# Design review: a minibinder against a TonB-dependent receptor from Bacteroidota

Target sequence: MNSCEVEHFYEAEITVVNDQGEPMPDFTVETTVEVDADYEPYREGVTNDMGKVSFSYYNVAILKVKACLICDPTTDNEDEIYGEALIVLEEDKIVPITVVVY

Starting binder sequence: SEIRKKALEFLKKLERIAKKTMNGEEVIEELEEVMKEIEEEDFSPPLRNQLLSQAMQIMKLYEKKNQ

Backbone model:
Amino acid sequence: MNSCEVEHFYEAEITVVNDQGEPMPDFTVETTVEVDADYEPYREGVTNDMGKVSFSYYNVAILKVKACLICDPTTDNEDEIYGEALIVLEEDKIVPITVVVY
Amino acid sequence: SEIRKKALEFLKKLERIAKKTMNGEEVIEELEEVMKEIEEEDFSPPLRNQLLSQAMQIMKLYEKKNQ
Repeated sequence: MNSCEVEHFYEAEITVVNDQGEPMPDFTVETTVEVDADYEPYREGVTNDMGKVSFSYYNVAILKVKACLICDPTTDNEDEIYGEALIVLEEDKIVPITVVVY
Repeated sequence: SEIRKKALEFLKKLERIAKKTMNGEEVIEELEEVMKEIEEEDFSPPLRNQLLSQAMQIMKLYEKKNQ
């Protein structure tokens, strides 16, 4: 079915690791728009056993990524294991990004 | 948590540079200076690599817009 070239793809492969570089499963990962996008770029997923989650988008964008285990916005970040990163999506590429949580 | 605060400060700088890049502003010198500052900090290797990788993605964006 993918032999039909109807549209381009835009993907991110997000890997969540601790500050020792070890993959962190079961983390919630969110992406939000950082710089204008012509579409809704919000995505949410949970990392697998390799600390990875992937999202597909409709176009280029510059996104903010947040990775957290509890993800309670009402708590002090000091008590939460989380991290943030920036992704620049590219046409027809799976953009890899590593987010360190600590 | 002091390291986290410093890293978030660099992320905010990179976000600002990315916005400047999308607006067509000259960012190469500013981006290179931020990369030097990141390398001077006592970040763990994974965190340093994350920040530098993000800076390189912005560099690539700038180069593409100037072709």

All structures and binding effects described here were computed, and none was measured.

## 1. Lys19 to Tyr, Gln54 to Glu, Gln57 to Met

In the starting binder, Lys19 on helix 1 formed a salt bridge with target Glu34 and touched Val35. On helix 3, Gln54 and Gln57 hydrogen-bonded to the backbone of target Leu86 and Val88, respectively. With these substitutions, predicted binding came out stronger, and this design became the current lead.

Tyr19 lay against target Val35 and Ile62, Glu54 kept the backbone bond, and Met57 covered target Ile87, Val88 and Ile97. Better coverage of nonpolar surface probably outweighed the lost polar contacts, though no substitution was tested alone.

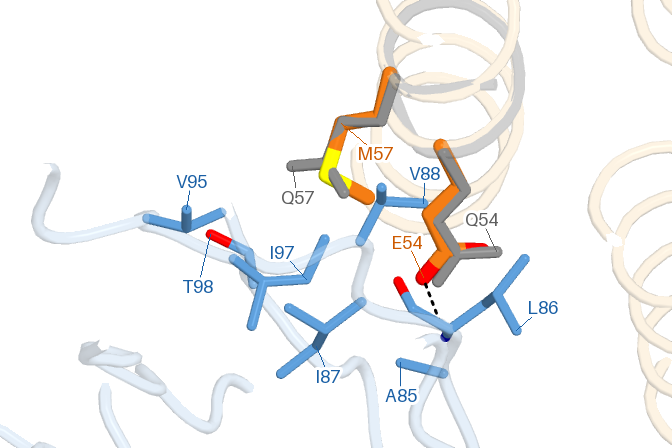
Gln57 to Met and Gln54 to Glu near target Leu86, Ile87, Val88 and Ile97, with old side chains gray, new ones orange and target residues blue. Dashes in these pictures mark polar contacts in a single prediction; some don't hold up in repeat predictions, and the text doesn't count them.

## 2. Ser1 to Ala, Glu54 to Lys, Lys60 to Met

Binder Ser1 had no stable contact, Glu54 rested on target Ala85, Leu86 and Ile97, and Lys60 paired with target Glu90. The predicted direction for binding was sharply downward, and the current lead stayed.

The binder could not be placed reliably. Losing the Glu90 salt bridge or reversing the charge at position 54 may have been responsible.

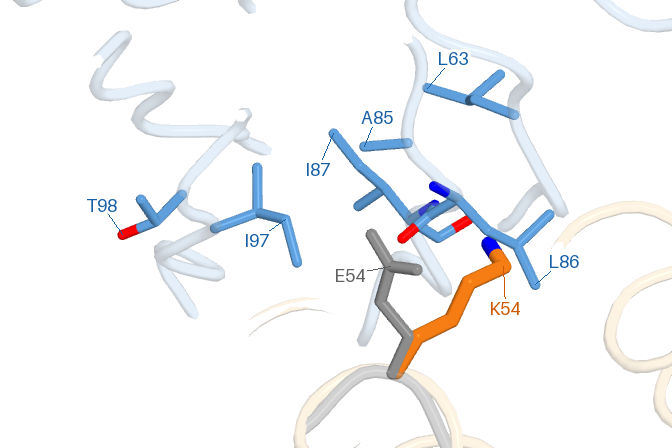
Glu54 to Lys, overlaid on the earlier design's pose, near target Ala85, Leu86 and Ile97.

## 3. Lys13 to Arg, Lys64 to Arg

Binder Lys13 made no lasting contact, while binder Lys64 formed a salt bridge with target Glu90. These substitutions left modelled binding about as it was and were not kept.

Arg64 preserved the bridge and added packing against Glu90, while Arg13 stayed out of the interface. Exchanging one positive side chain for another apparently changed little here.

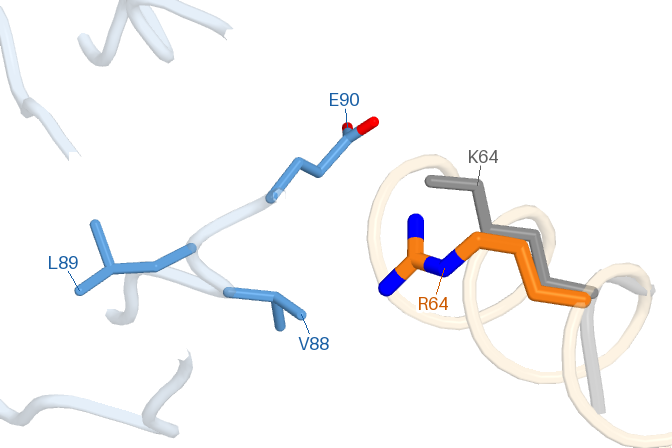
Binder Lys64 to Arg beside target Val88, Leu89 and Glu90.

## 4. Ser44 to Ala, Gln50 to Glu, Glu54 to His

The binder hydrogen-bonded through Ser44 to target Asp19, through Gln50 to the backbone of target Glu84 and Val100, and through Glu54 to that of Leu86. With the substitutions, computed binding came out weaker than for the current lead, which was retained.

His54 kept its predecessor's contacts, but Ala44 only grazed Asp19 and Glu50 lost the bond to Glu84. Alanine and charged glutamate lack side-chain hydrogen-bond donors, which plausibly explains the decline.

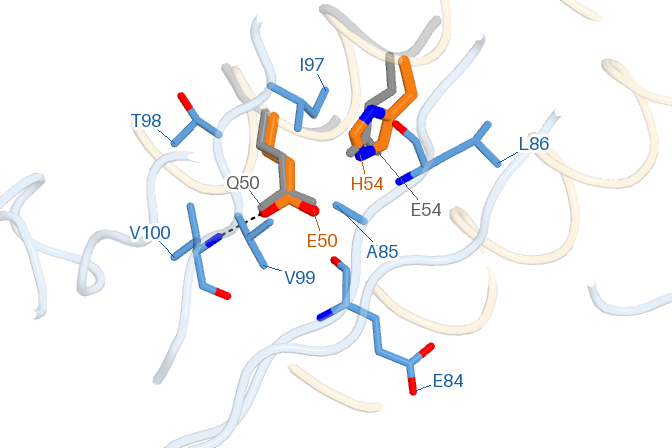
Gln50 to Glu and Glu54 to His near target Glu84, Leu86 and Val100.

## 5. Tyr19 to Val, Leu61 to Phe, Lys64 to Asn

Binder Tyr19 touched target Val35 and Ile62, Leu61 met target Val88, and binder Lys64 paired with target Glu90. Predicted binding moved downward, and the design was set aside.

Val19 reached only Val35, Phe61 still met Val88, and Asn64 lost the salt bridge. Shorter reach at position 19 and the missing charge at 64 could both have contributed.

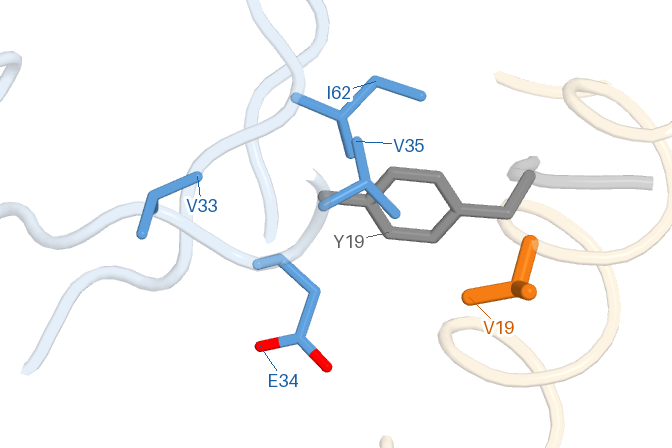
Tyr19 to Val near target Val35 and Ile62.

## 6. Lys5 to Arg, Lys60 to Arg

Binder Lys5 had no regular partner, while Lys60 paired with target Glu90 close to the like charge of target Lys93. The substitutions strengthened predicted binding, and both passed into the current lead.

Arg60 kept the same charged neighbours, Arg5 remained unengaged, and binder Arg4 gained a hydrogen bond to the backbone of target Tyr82. Arginine's broader charged group may suit Glu90, but the contacts do not clearly explain the gain.

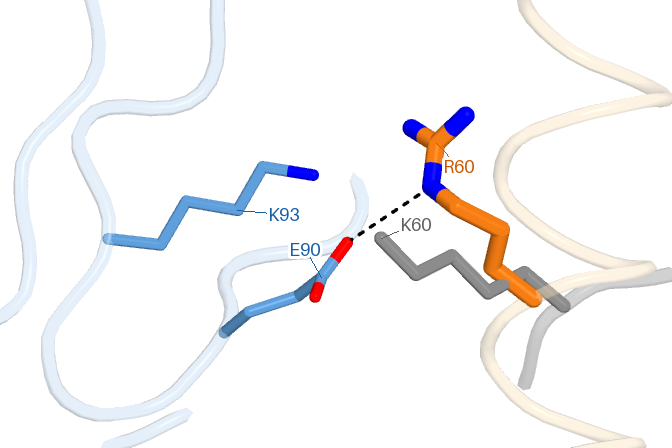
Lys60 to Arg beside target Glu90 and Lys93.

## 7. Ile3 to Val, Lys12 to Asp, Lys64 to Arg

Binder Ile3 brushed target Tyr102, and binder Lys12 and Lys64 had no persistent contacts in the current lead. With these substitutions, predicted binding came out about equal, so none was adopted.

Arg64 formed a salt bridge with target Glu90, as did binder Glu15 with target Lys64. Val3 still only brushed Tyr102, and Asp12 found no partner. Surface salt bridges often yield little because water competes for the charges, which may have applied here.

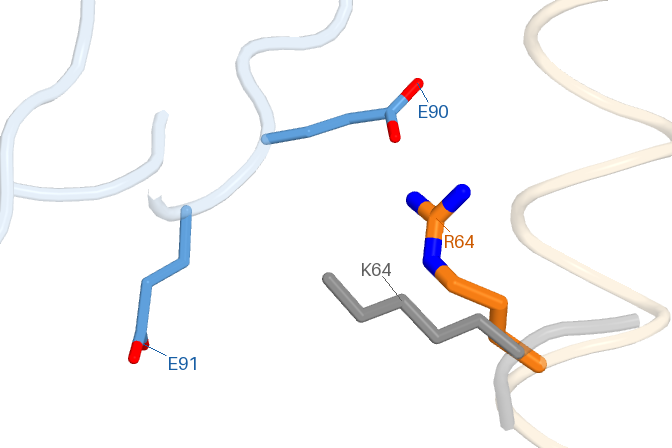
Binder Lys64 to Arg near target Glu90 and Glu91.

## 8. Leu11 to Asp, Glu15 to Asp, Met57 to Trp

Binder Leu11 lay on target Glu84 and Ala85, Glu15 on target Lys64 and Leu86, and Met57 on target Ile87, Val88 and Val95. The computed effect on binding was downward, and the current lead stood.

Asp11 gave up its packing and put a negative charge near Glu84, a likely penalty. Asp15 formed a salt bridge with target Lys64, and Trp57 left Ile87 while spreading to target Glu90, Lys93 and Pro96. The added contacts evidently did not compensate.

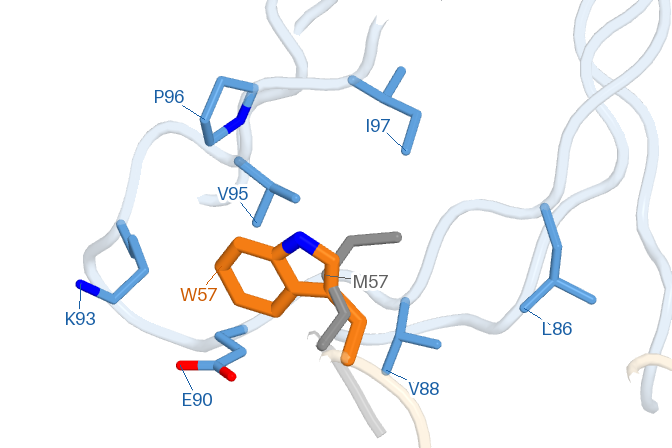
Met57 to Trp among target Val88, Glu90, Lys93, Val95 and Pro96.

## 9. Tyr19 to Leu, Met57 to Gln, Arg60 to Lys

In the current lead, Tyr19 touched target Ile62, Met57 covered target Ile87, Val88 and Val95, and Arg60 paired with target Glu90. The substitutions weakened modelled binding and were dropped.

Leu19 met target Val35 instead of Ile62, and Lys60 kept the salt bridge. Gln57 bonded to the backbone of target Leu86 and Val88 but lost Ile87 and Val95. As in design 1, nonpolar coverage seemed worth more than these bonds, although the return to lysine may also have mattered.

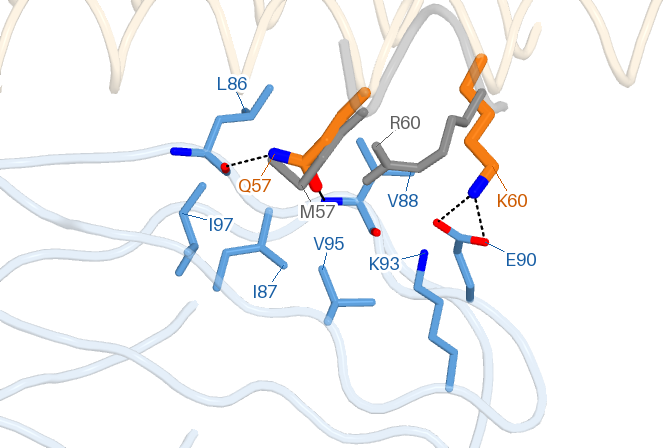
Met57 to Gln and Arg60 to Lys near target Leu86, Ile87, Val88 and Glu90.

## 10. Leu11 to Ala, Leu61 to Phe

Binder Leu11 sat against target Glu84 and Ala85, and Leu61 against target Val88. With both replaced, predicted binding came out far weaker than for the current lead, and neither change was kept.

Ala11 no longer reached the target, and binder Leu8, Glu15 and Tyr19 each lost packing, while Phe61 stayed on Val88. Leu11 may therefore help seat helix 1. However, Phe61 also appeared in design 5 and could share the blame.

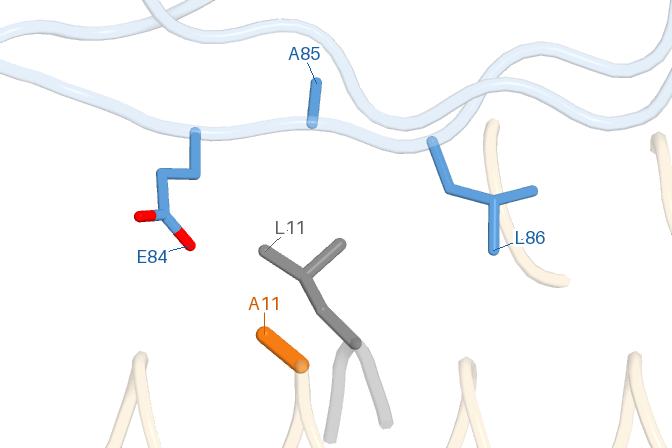
Leu11 to Ala opposite target Glu84, Ala85 and Leu86.

## 11. Arg4 to Phe, Tyr19 to Met, Ser44 to Ile

Binder Arg4 lay against target Tyr82 and Tyr102 and hydrogen-bonded to their backbones. Tyr19 touched target Ile62, and Ser44 bonded to target Asp19. Expected binding fell steeply, leaving the current lead in place.

No dependable binding arrangement emerged. Phenylalanine and isoleucine side chains cannot make the hydrogen bonds of Arg4 and Ser44, which is one possible cause.

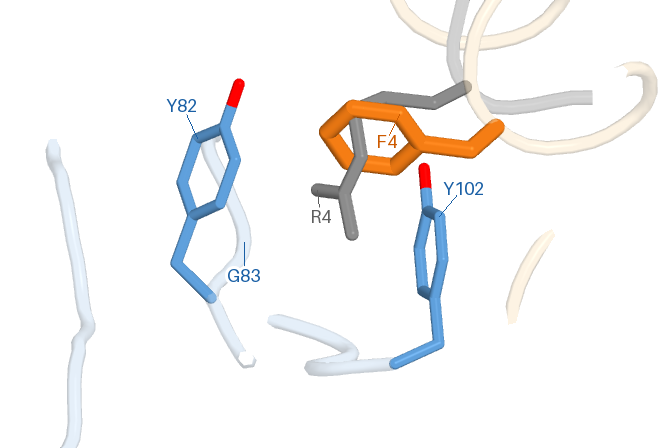
Arg4 to Phe near target Tyr82, Gly83 and Tyr102.

## 12. Ala18 to Leu, Pro46 to Lys

Binder Ala18 touched target Ile62, and Pro46 nestled against the target loop of Asp19, Gln20 and Gly21. The substitutions greatly weakened predicted binding and were discarded.

Leu18 reached target Val88 as well as Ile62, Lys46 lost Gln20, and binder Glu54 lost target Ile97. These modest shifts hardly explain so large a drop, but both sites may need compact side chains.

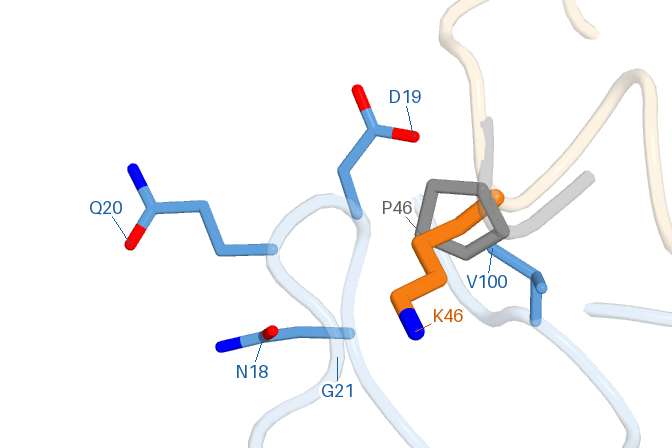
Pro46 to Lys beside target Asp19, Gln20 and Gly21.

## 13. Ile3 to Val, Leu8 to Gly, Lys64 to Arg

Binder Ile3 grazed target Tyr102, Leu8 leaned on target Glu84, and binder Lys64 had no stable partner. With these substitutions, computed binding came out stronger, and the design became the current lead.

Val3 settled against Tyr102, Arg64 packed and formed a salt bridge with target Glu90, and Gly8 made no lasting contact. Design 7 had shared Val3 and Arg64 without a gain, so either removing Leu8 helped or Asp12 had masked a benefit. The contacts do not settle which.

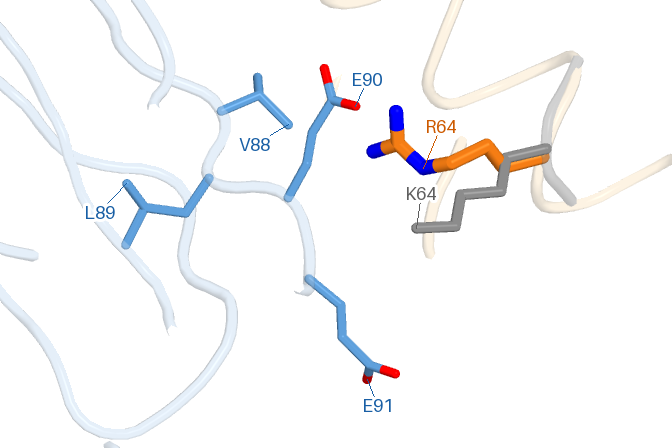
Binder Lys64 to Arg near target Val88, Leu89, Glu90 and Glu91.

## 14. Glu15 to Arg, Ser44 to Thr, Gln50 to Tyr

Binder Glu15 rested on target Lys64 and Leu86, Ser44 bonded to target Asp19, and Gln50 bridged the backbones of target Glu84 and Val100. The predicted direction was sharply downward, so the current lead was unchanged.

The binder's placement became uncertain. Tyrosine probably could not reproduce the glutamine bridge, and Arg15 may have been repelled by target Lys64.

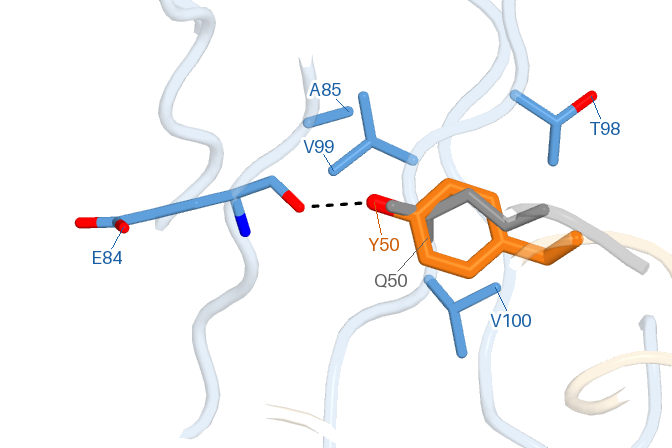
Gln50 to Tyr near target Glu84, Thr98 and Val100.

## 15. Arg4 to Ile, Tyr19 to Ile, Gln50 to Asn

Binder Arg4 engaged target Tyr82 and Tyr102, Tyr19 covered target Val35 and Ile62, and Gln50 bonded to target Glu84 and Val100. The substitutions severely weakened modelled binding and were not carried forward.

The complex was too uncertain for its contacts to be read. Ile4 lacks arginine's hydrogen-bond donors, and asparagine may be too short to span the target strands, but neither effect can be separated from the loss of Tyr19.

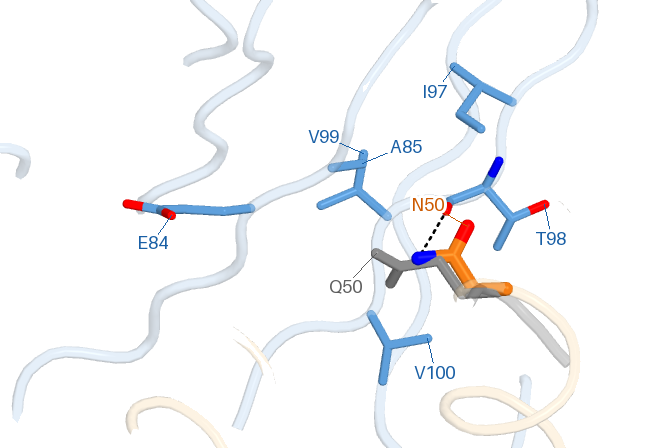
Gln50 to Asn near target Glu84, Ala85, Thr98 and Val100.

## 16. Arg48 to Thr, Ile58 to Val, Lys65 to Leu

Binder Arg48 and Lys65 had no sustained contacts, and Ile58 only skimmed target Leu86 and Val88. With the substitutions, predicted binding came out about equal to that of the current lead, which was kept.

Val58 skimmed the same residues, and Thr48 and Leu65 stayed unengaged. These positions probably contributed little to the interface.

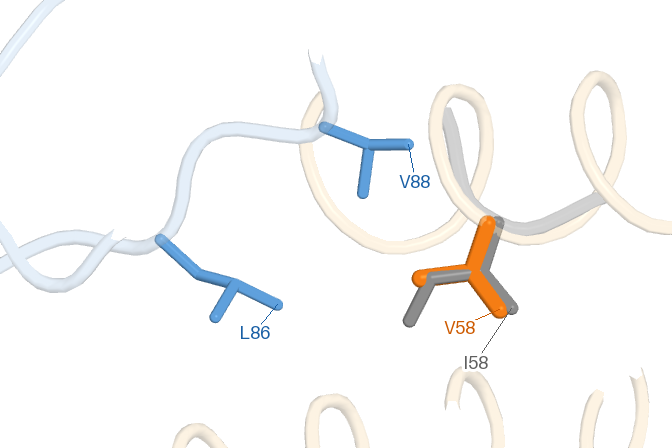
Ile58 to Val near target Leu86 and Val88.

## The best design and what the target wants

Design 13 was the best overall, with far stronger predicted binding than the starting binder. It combined the substitutions of designs 1, 6 and 13.

Final binder sequence: SEVRRKAGEFLKKLERIAYKTMNGEEVIEELEEVMKEIEEEDFSPPLRNQLLSEAMMIMRLYERKNQ

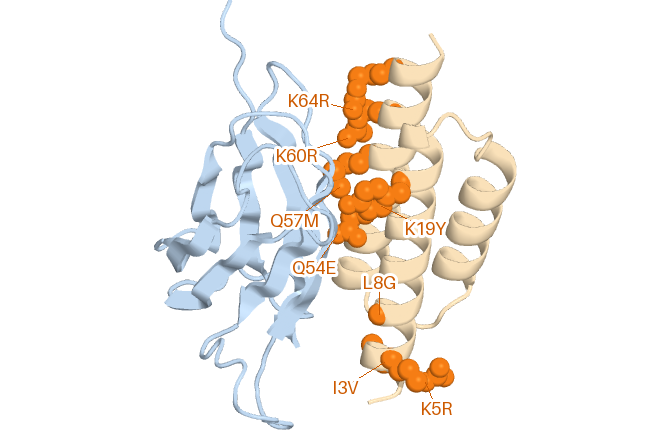
The whole final complex, with the target pale blue, the binder pale orange and side chains that differ from the start as orange spheres.

The predictions favored a binder that hydrogen-bonds to the target's exposed backbone: Arg4 to target Tyr82 and Tyr102, Gln50 to target Glu84 and Val100, and Glu54 to target Leu86. At the target's Asp19 loop, they favored a small hydrogen-bond donor, Ser44, with compact Pro46 nearby.

Around these bonds, they favored nonpolar packing, with binder Leu11 on target Glu84 and Ala85, small Ala18 and aromatic Tyr19 at target Ile62, and flexible Met57 with Leu61 around target Val88. Positive side chains at binder positions 60 and 64, both arginine in the best design, suited target Glu90.

The predictions argued against nonpolar replacements for binder Arg4, any tested replacement for Gln50, a small or acidic residue at 11, and added bulk at 18 and 46. Designs that reversed the charge at 15 or 54 also fared poorly. Because every design changed several residues together, these preferences remain inferences about the individual positions.